The target is a DUF7344 domain-containing protein from unclassified Halobacteriales, possibly just one domain of it. Its binding site combines two helical stretches, a loop and a bit of strand, and the binder is a 64-residue miniprotein with two helices. All structures and binding effects here are computed, not measured.

Target sequence: MSSSGESADHSTVPEEVVADLLDSRRRCHLLAQLAASDGEALVEDLVAAVGAAEQNCGPSELDESTLGEVREEVFERHVPKLTATGVVEYDSMLDRLQLETPEVASRAAEELTDSGGNEVSQKQ

Starting binder: SKEEKLKKVLEWFEFRQKGIKKYLEKLKEKRKDKSEEEFEEIYEILLKQLKKTFEKKIKRVLNQ

In silico complex, binder last:
């Protein structure tokens, strides 16, 4: 049997997996922020950046409760999925994430702009 | 030592392989419209990518 319906796509994440990864706005923010940090960042810095992006505020304006909630979800839902699919690598000694598939992060950033219909306007 | 580093790389690979399987079990529950063959193909692609990374890690240890 030949490859999964596309030829020689050996380094590309399957589209079904990409669709699943982009199904969370928070996960899309995480990928976009990681890409903006040249593909490597400490988890705590990413948590703050994601929270700030979601609330359209500076990181210093985030309260401890919000940071804690974002951090918990990132560690319990997003990092496991991103590492299982190979999109991100996690270094537990440094508490650091590394982006392995920049094209998925690019699509995450596009999803954030393309899916912004008028369901919830951020700070209008 | 090299032997300890190789053991850690093998443990990492086994952990990641189990992670792929667990992930796909959850994806199957979410995407019941997809056939078992489609999930087997996804598994093969993810595993192939993991094996490439595993080989890189092994070569890095052996070249030290």
């Amino acid at each position: 049997m030949s490859s999964s319906g596309e030829s020689a796509d050996h380094s590309t994440v399957p589209e079904e997996v990409v669709a699943d990864l982009l199904d969370s706005r928070r996960r899309c923010h995480l990928l976009a922020q990681l890409a903006a940090s040249d593909g490597e960042a400490l988890v705590e810095d990413l948590v703050a950046a994601v929270g700030a992006a979601e609330q359209n505020c500076g990181p210093s304006e985030l309260d401890e409760s919000t940071l804690g909630e974002v951090r918990e979800e990132v560690f319990e839902r997003h990092v496991p999925k991103l590492t299982a699919t190979g999109v991100v690598e996690y270094d537990s000694m440094l508490d650091r994430l590394q982006l392995e598939t920049p094209e998925v992060a690019s699509r995450a950033a596009e999803e954030l702009t393309d899916s912004g219909g008028n369901e919830v306007s951020q700070k209008q | 030592s090299k032997e300890e580093k190789l053991k850690k790389v093998l443990e990492w690979f086994e952990f990641r392989q189990k992670g792929i399987k667990k992930y796909l079990e959850k994806l199957k529950e979410k995407r019941k419209d997809k056939s078992e063959e489609e999930f087997e193909e996804i598994y093969e692609i993810l595993l192939k990518q993991l094996k490439k990374t595993f080989e890189k890690k092994i070569k890095r240890v052996l070249n030290q």

The site spans target residues D9 to D23 and K81 to E89. Every replacement is in the binder, and each variant is built on and compared with the reference, the best design so far.

Stronger or weaker: which word fits the predicted binding of I20→L/Y23→V/Q49→L? Binder Y23 lies against target V17, D20, K81 and T85 and hydrogen-bonds to D20. I20 grazes target A84, and Q49 rests on target S11.

Prediction: Much weaker. L49 meets target V13, but V23 keeps only K81 and T85. Losing tyrosine's reach and hydroxyl is the likely cost.

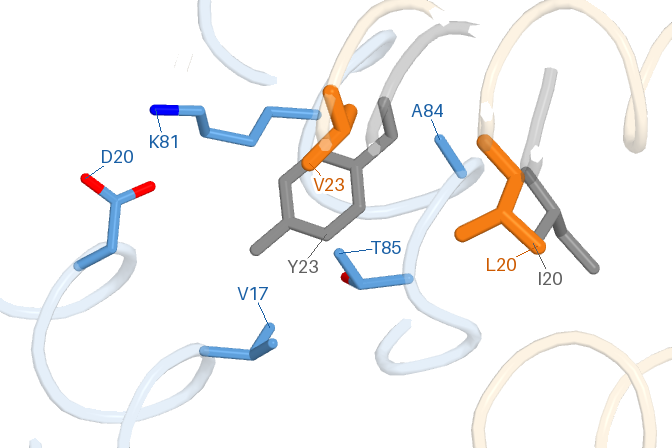
Y23→V and I20→L near target V17, D20 and A84, with old side chains gray, new ones orange and target residues blue. Only one of the repeated predictions is pictured each time, with dashes for its possible hydrogen bonds; the text counts only contacts that most of the models share.

Should E37→P/E41→Q/L46→M bind less or more avidly in the model? Of these helix 2 residues, only L46 has a steady partner, target T85.

Prediction: About equally. M46 keeps T85 and adds target P14, suggesting that another greasy side chain fits here.

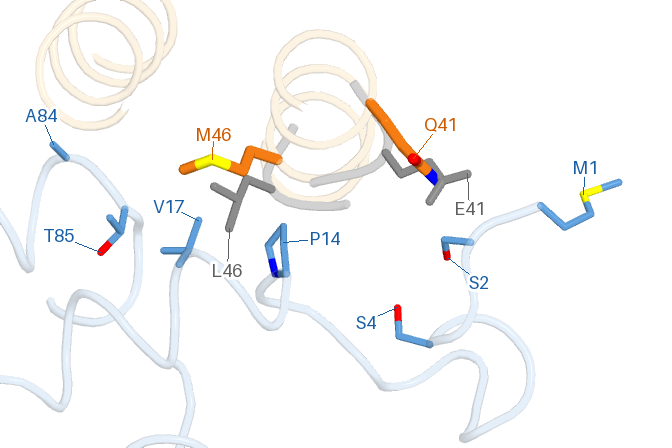
L46→M and E41→Q near target P14 and T85.

Is W12→R/R16→Y/E41→I predicted to be a stronger binder? R16 hydrogen-bonds to the target's T83 backbone and forms a salt bridge with its E89, which W12 brushes. E41 has no partner.

Prediction: No, far weaker. Y16 bonds to the target's Y90 backbone instead, and R12 finds nothing. The lost arginine contacts probably matter.

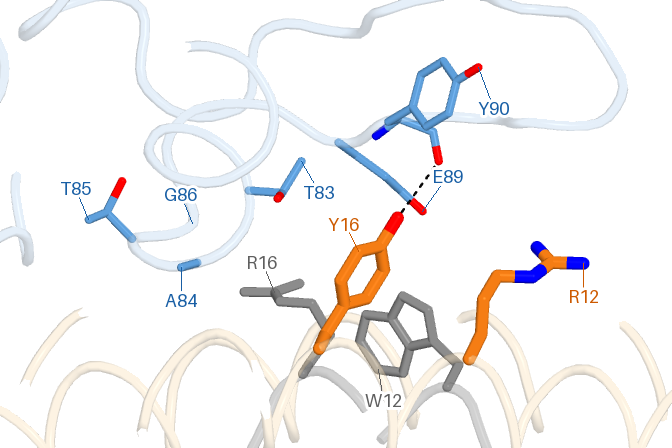
R16→Y and W12→R near target T83, E89 and Y90.

Is stronger or weaker the forecast for R16→H/I42→L/Q49→W? R16 holds target T83 and E89, I42 covers target P14 and E16, and Q49 meets target S11.

Prediction: Much weaker, with no reliable binding pose. Histidine lacks arginine's reach and tryptophan may crowd the loop, though neither is tested alone.

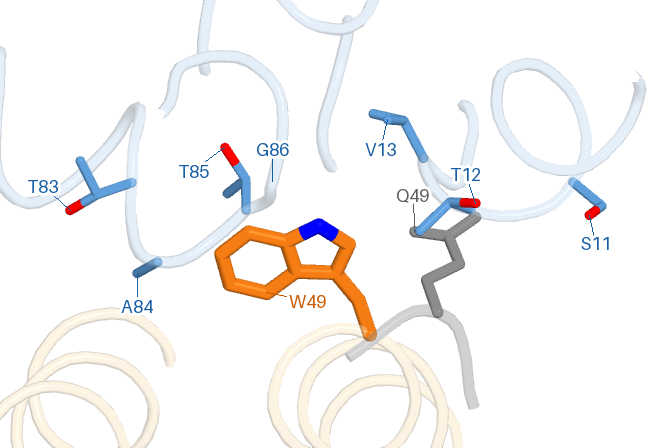
Q49→W near target S11, T12 and V13.

Would you expect I42→K/Q49→S/K52→N to bind less or more avidly? I42 sits on target P14 and E16, while Q49 touches target S11 and K52 skims it.

Prediction: Far less avidly. The model cannot place the binder confidently, perhaps because a charged lysine covers proline poorly.

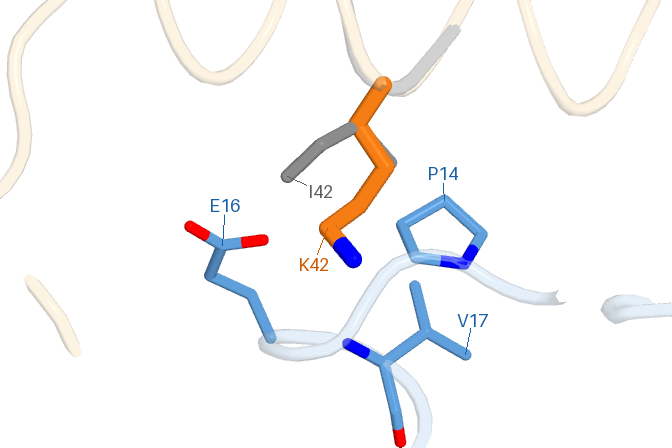
I42→K, overlaid on the reference pose, near target P14 and E16.

Does L27→F/K34→R/E41→K strengthen predicted binding? L27 leans on target D20, K34 in the binder's loop pairs with target E16, and E41 is free.

Prediction: No, it weakens it greatly. R34 keeps the salt bridge and F27 touches both D20 and E16, so the contacts don't explain the drop.

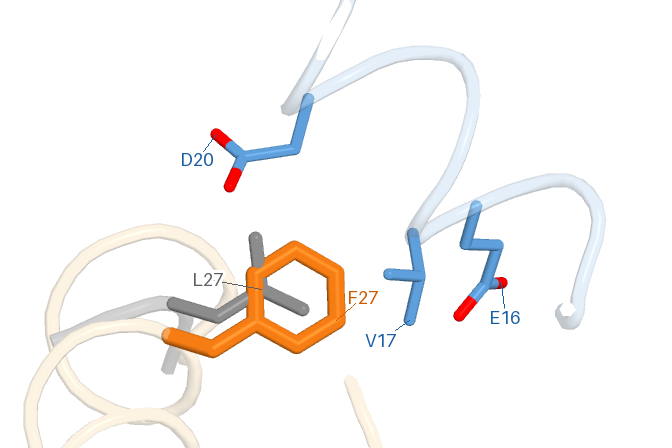
L27→F near target E16, V17 and D20.

Which way does modelled binding go with Y23→H/E41→R/L46→M? Y23 spans target V17, D20, K81 and T85, L46 shares T85, and E41 has no partner.

Prediction: Much weaker, without a dependable pose. M46 was tolerated earlier, so suspicion falls mainly on the smaller, more polar ring at 23.

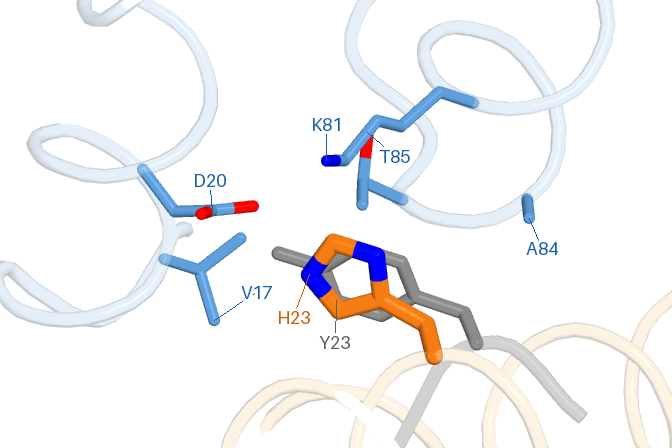
Y23→H near target V17, D20, K81 and T85.

Is K30→F/K34→D/K52→H expected to bind less or more avidly? K30 forms salt bridges with target D20 and D23, K34 forms one with target E16, and K52 skims target S11.

Prediction: Far less avidly, and no convincing pose emerges. Stripping positive charge from beside an acidic helix, while adding an aspartate, plausibly turns attraction into repulsion.

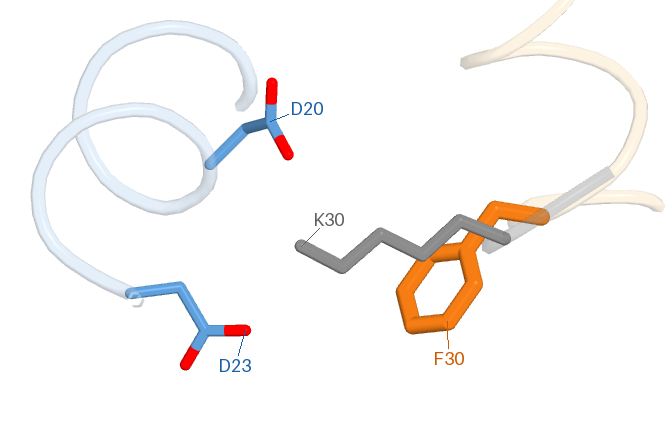
K30→F near target D20 and D23.

Is L27→I/E38→Y/E41→A a stronger binder in the model? L27 contacts target D20, E38 sits near the like-charged target E16, and E41 is free.

Prediction: No, far weaker. I27 keeps D20 and Y38 hydrogen-bonds to E16, but binder K34 loses its salt bridge there. That trade, or branching at 27, may be costly.

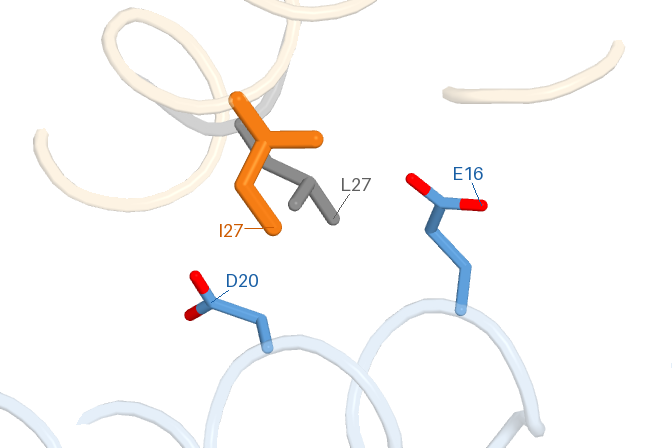
L27→I near target E16 and D20.

Pick the predicted direction for Y23→R/K34→N/I45→V: stronger or weaker? Y23 bridges the target's two helical stretches, K34 pairs with target E16, and I45 rests on target P14.

Prediction: Much weaker, with no trustworthy pose. Arginine could pair with target D20, but probably cannot reproduce the ring's packing.

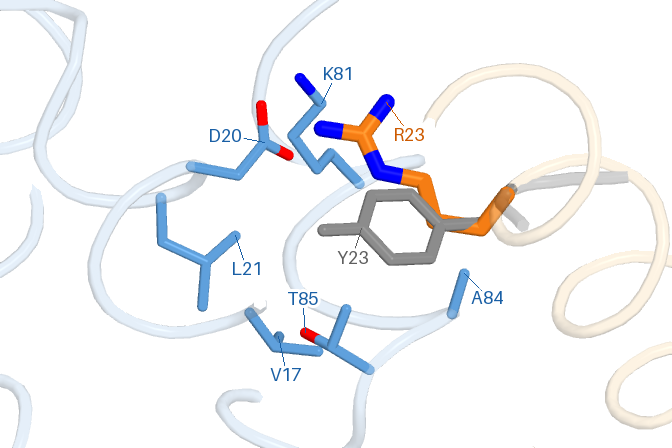
Y23→R, overlaid on the reference pose, near target V17, D20 and K81.

Does the model have K26→Q/K48→R/Q49→N binding less or more avidly? Neither lysine has a steady target contact, and Q49 lies against target S11.

Prediction: More avidly, so this becomes the reference. N49 hydrogen-bonds to the target's T12 backbone, Q26 grazes target K81, and R48 stays free. The shorter amide may suit the loop, and removing a charge near K81 may help too.

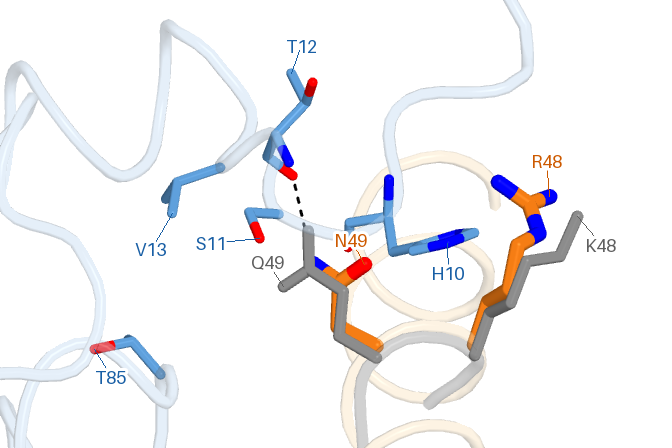
Q49→N and K48→R near target S11 and T12.

Is Y23→F/K30→M/I42→A predicted to bind more strongly than this new reference? Y23 and K30 both engage target D20, K30 also reaches target D23, and I42 now touches only target E16.

Prediction: No, far more weakly, and the pose is uncertain. Removing a hydroxyl, a charge and hydrophobic bulk together likely leaves too little grip.

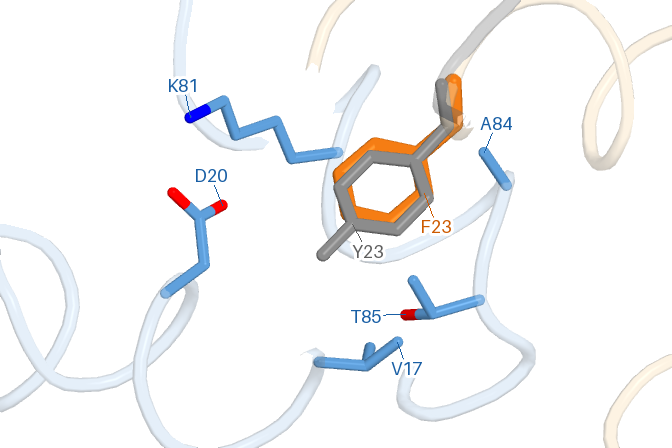
Y23→F near target V17, D20 and T85.

Stronger or weaker: what is predicted for W12→Y/R16→M/K30→H? W12 brushes target E89, R16 now packs against target T83 and bonds to its backbone, and K30 pairs with target D20 and D23.

Prediction: Much weaker, and the binder shifts. Y12 still brushes E89, but M16 only packs on T83 and H30 has no steady partner. The missing polar links are the likely cause.

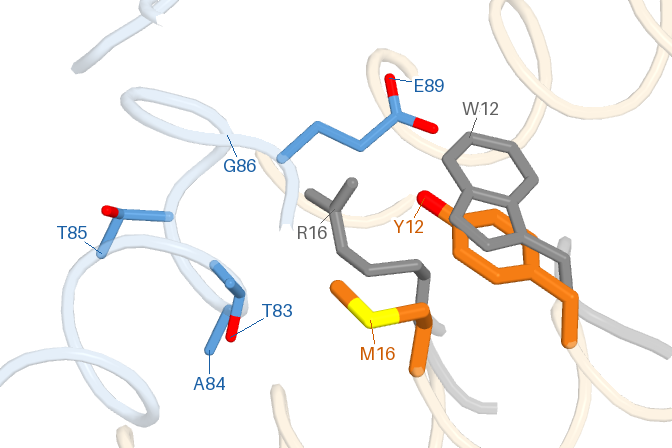
R16→M and W12→Y near target T83 and E89.

Should E41→K/I45→T/L47→M bind less or more avidly in the model? Only I45 touches the target, at P14.

Prediction: About equally. T45 preserves that contact, presumably because threonine is branched like isoleucine. K41 and M47 stay clear.

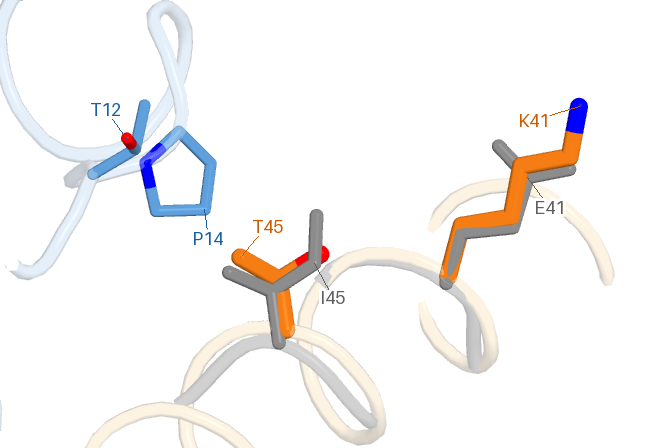
I45→T and E41→K near target T12 and P14.

Does Y23→F/Q26→N/K30→G make a stronger predicted binder? Y23 hydrogen-bonds to target D20, Q26 grazes target K81, and K30 pairs with target D20 and D23.

Prediction: No, a far weaker one. F23 retains the ring's packing, but the hydrogen bond and both salt bridges vanish, and N26 touches nothing. Packing alone seems insufficient, and glycine may also loosen the helix.

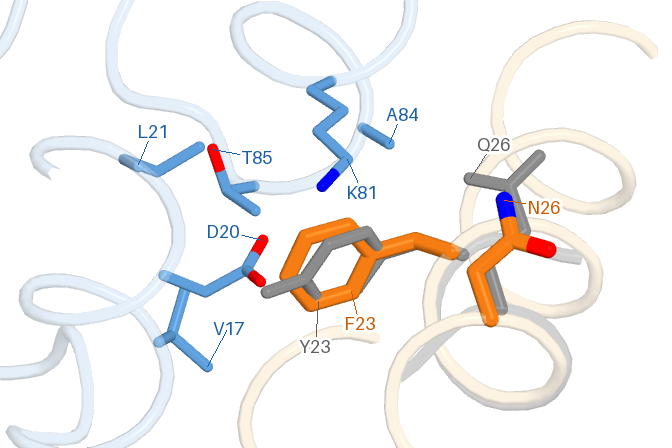
Y23→F and Q26→N near target D20 and K81.

Which word suits the modelled binding of K32→P/L47→M/I58→V, stronger or weaker? None of these loop and helix 2 residues steadily contacts the target.

Prediction: Neither; about equal. The new side chains also miss the interface, which probably explains the tolerance.

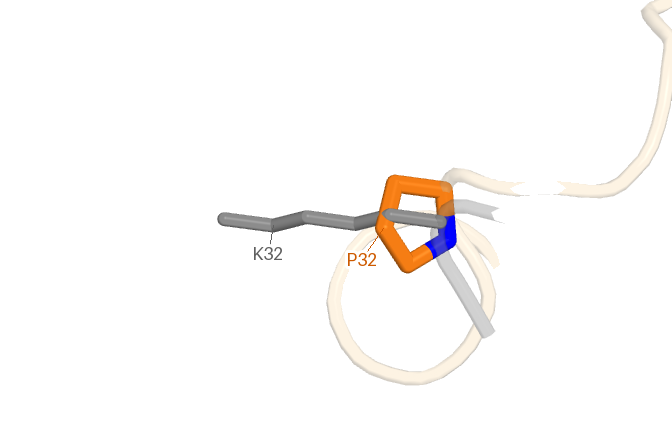
K32→P, with no target residue close enough to draw.

Would you expect R16→Y/Y23→K/L46→K to bind less or more avidly? R16 holds target T83, while Y23 and L46 both cover target T85.

Prediction: Far less avidly, with no credible pose. Two lysines likely suit this packed patch poorly, and the arginine is gone too.

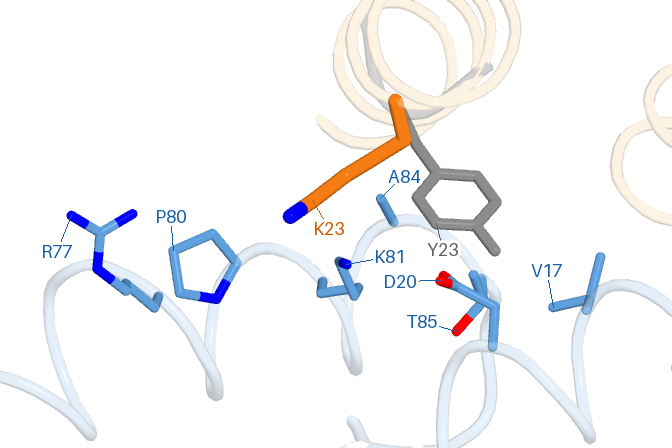
Y23→K, overlaid on the reference pose, near target D20, K81 and T85.

Is K34→L/I45→T/L50→A predicted to be a stronger binder? K34 now packs against target E16 without a salt bridge, I45 rests on target P14, and L50 has no partner.

Prediction: Yes, stronger, and it becomes the reference. L34 and T45 keep those contacts, and A50 makes none. Elsewhere, W12 gains a hydrogen bond to target E89, R16 meets target A84, and K52 pairs with target D9. The binder may seat better, though no single replacement can be credited.

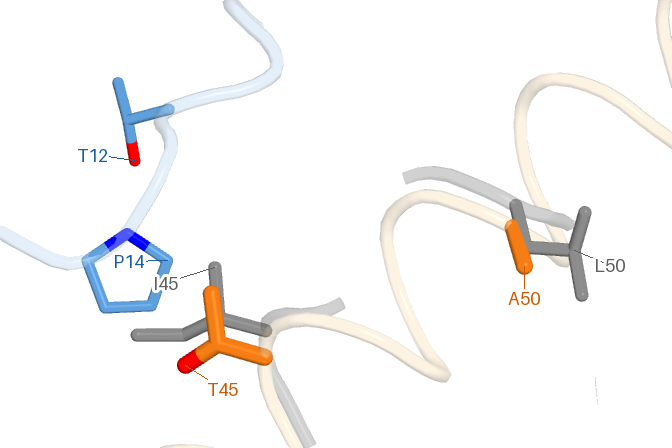
I45→T and L50→A near target T12 and P14.

Is stronger or weaker the forecast for G19→I/L27→Y/K52→T? G19 just reaches target A84, L27 leans on target D20, and K52 pairs with target D9.

Prediction: Much weaker. Y27 keeps D20 and I19 presses on target T83 and A84, but T52 loses the salt bridge. R16 also leaves A84 and I42 leaves target P14, so added bulk may be wedging the partners apart.

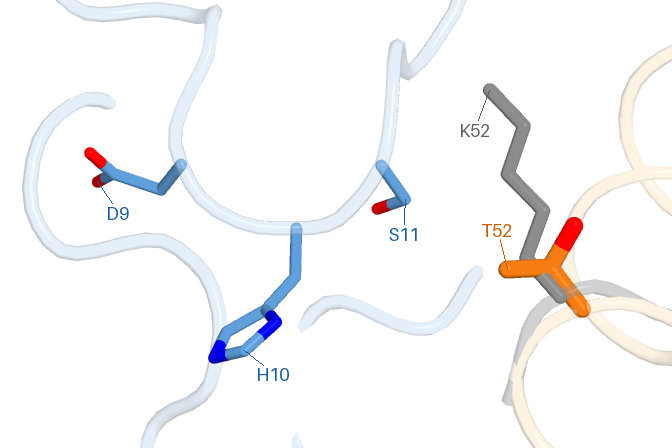
K52→T near target D9, H10 and S11.

The best design carries K26→Q/K34→L/I45→T/K48→R/Q49→N/L50→A. It is predicted to bind far better than the start, with a confidently modelled interface.

Final binder: SKEEKLKKVLEWFEFRQKGIKKYLEQLKEKRKDLSEEEFEEIYETLLRNAKKTFEKKIKRVLNQ

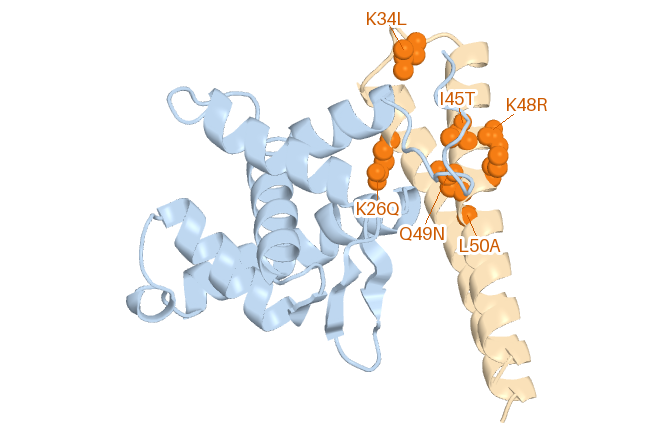
The final complex, with the target pale blue, the binder pale orange and side chains that differ from the start as orange spheres.

For this target, the predictions favor a first helix with Y23 spanning target V17, D20, K81 and T85, K30 pairing with target D20 and D23, and R16 holding the target's T83 backbone and, alongside W12, its E89. They also favor leucine at 27. Every variant altering these positions fared far worse, although always with other replacements present.

Along the loop and second helix, they favor I42 and leucine or methionine at 46 over target P14, a short amide at 49 for the target's T12 backbone, and lysine at 52 for target D9. Leucine can serve at 34 and threonine at 45, while 32, 37, 41, 47 and 58 appear tolerant. They argue against removing positive charge at 16, 30 or 52, adding it at 23, 42 or 46, and adding bulk at 19 or 27.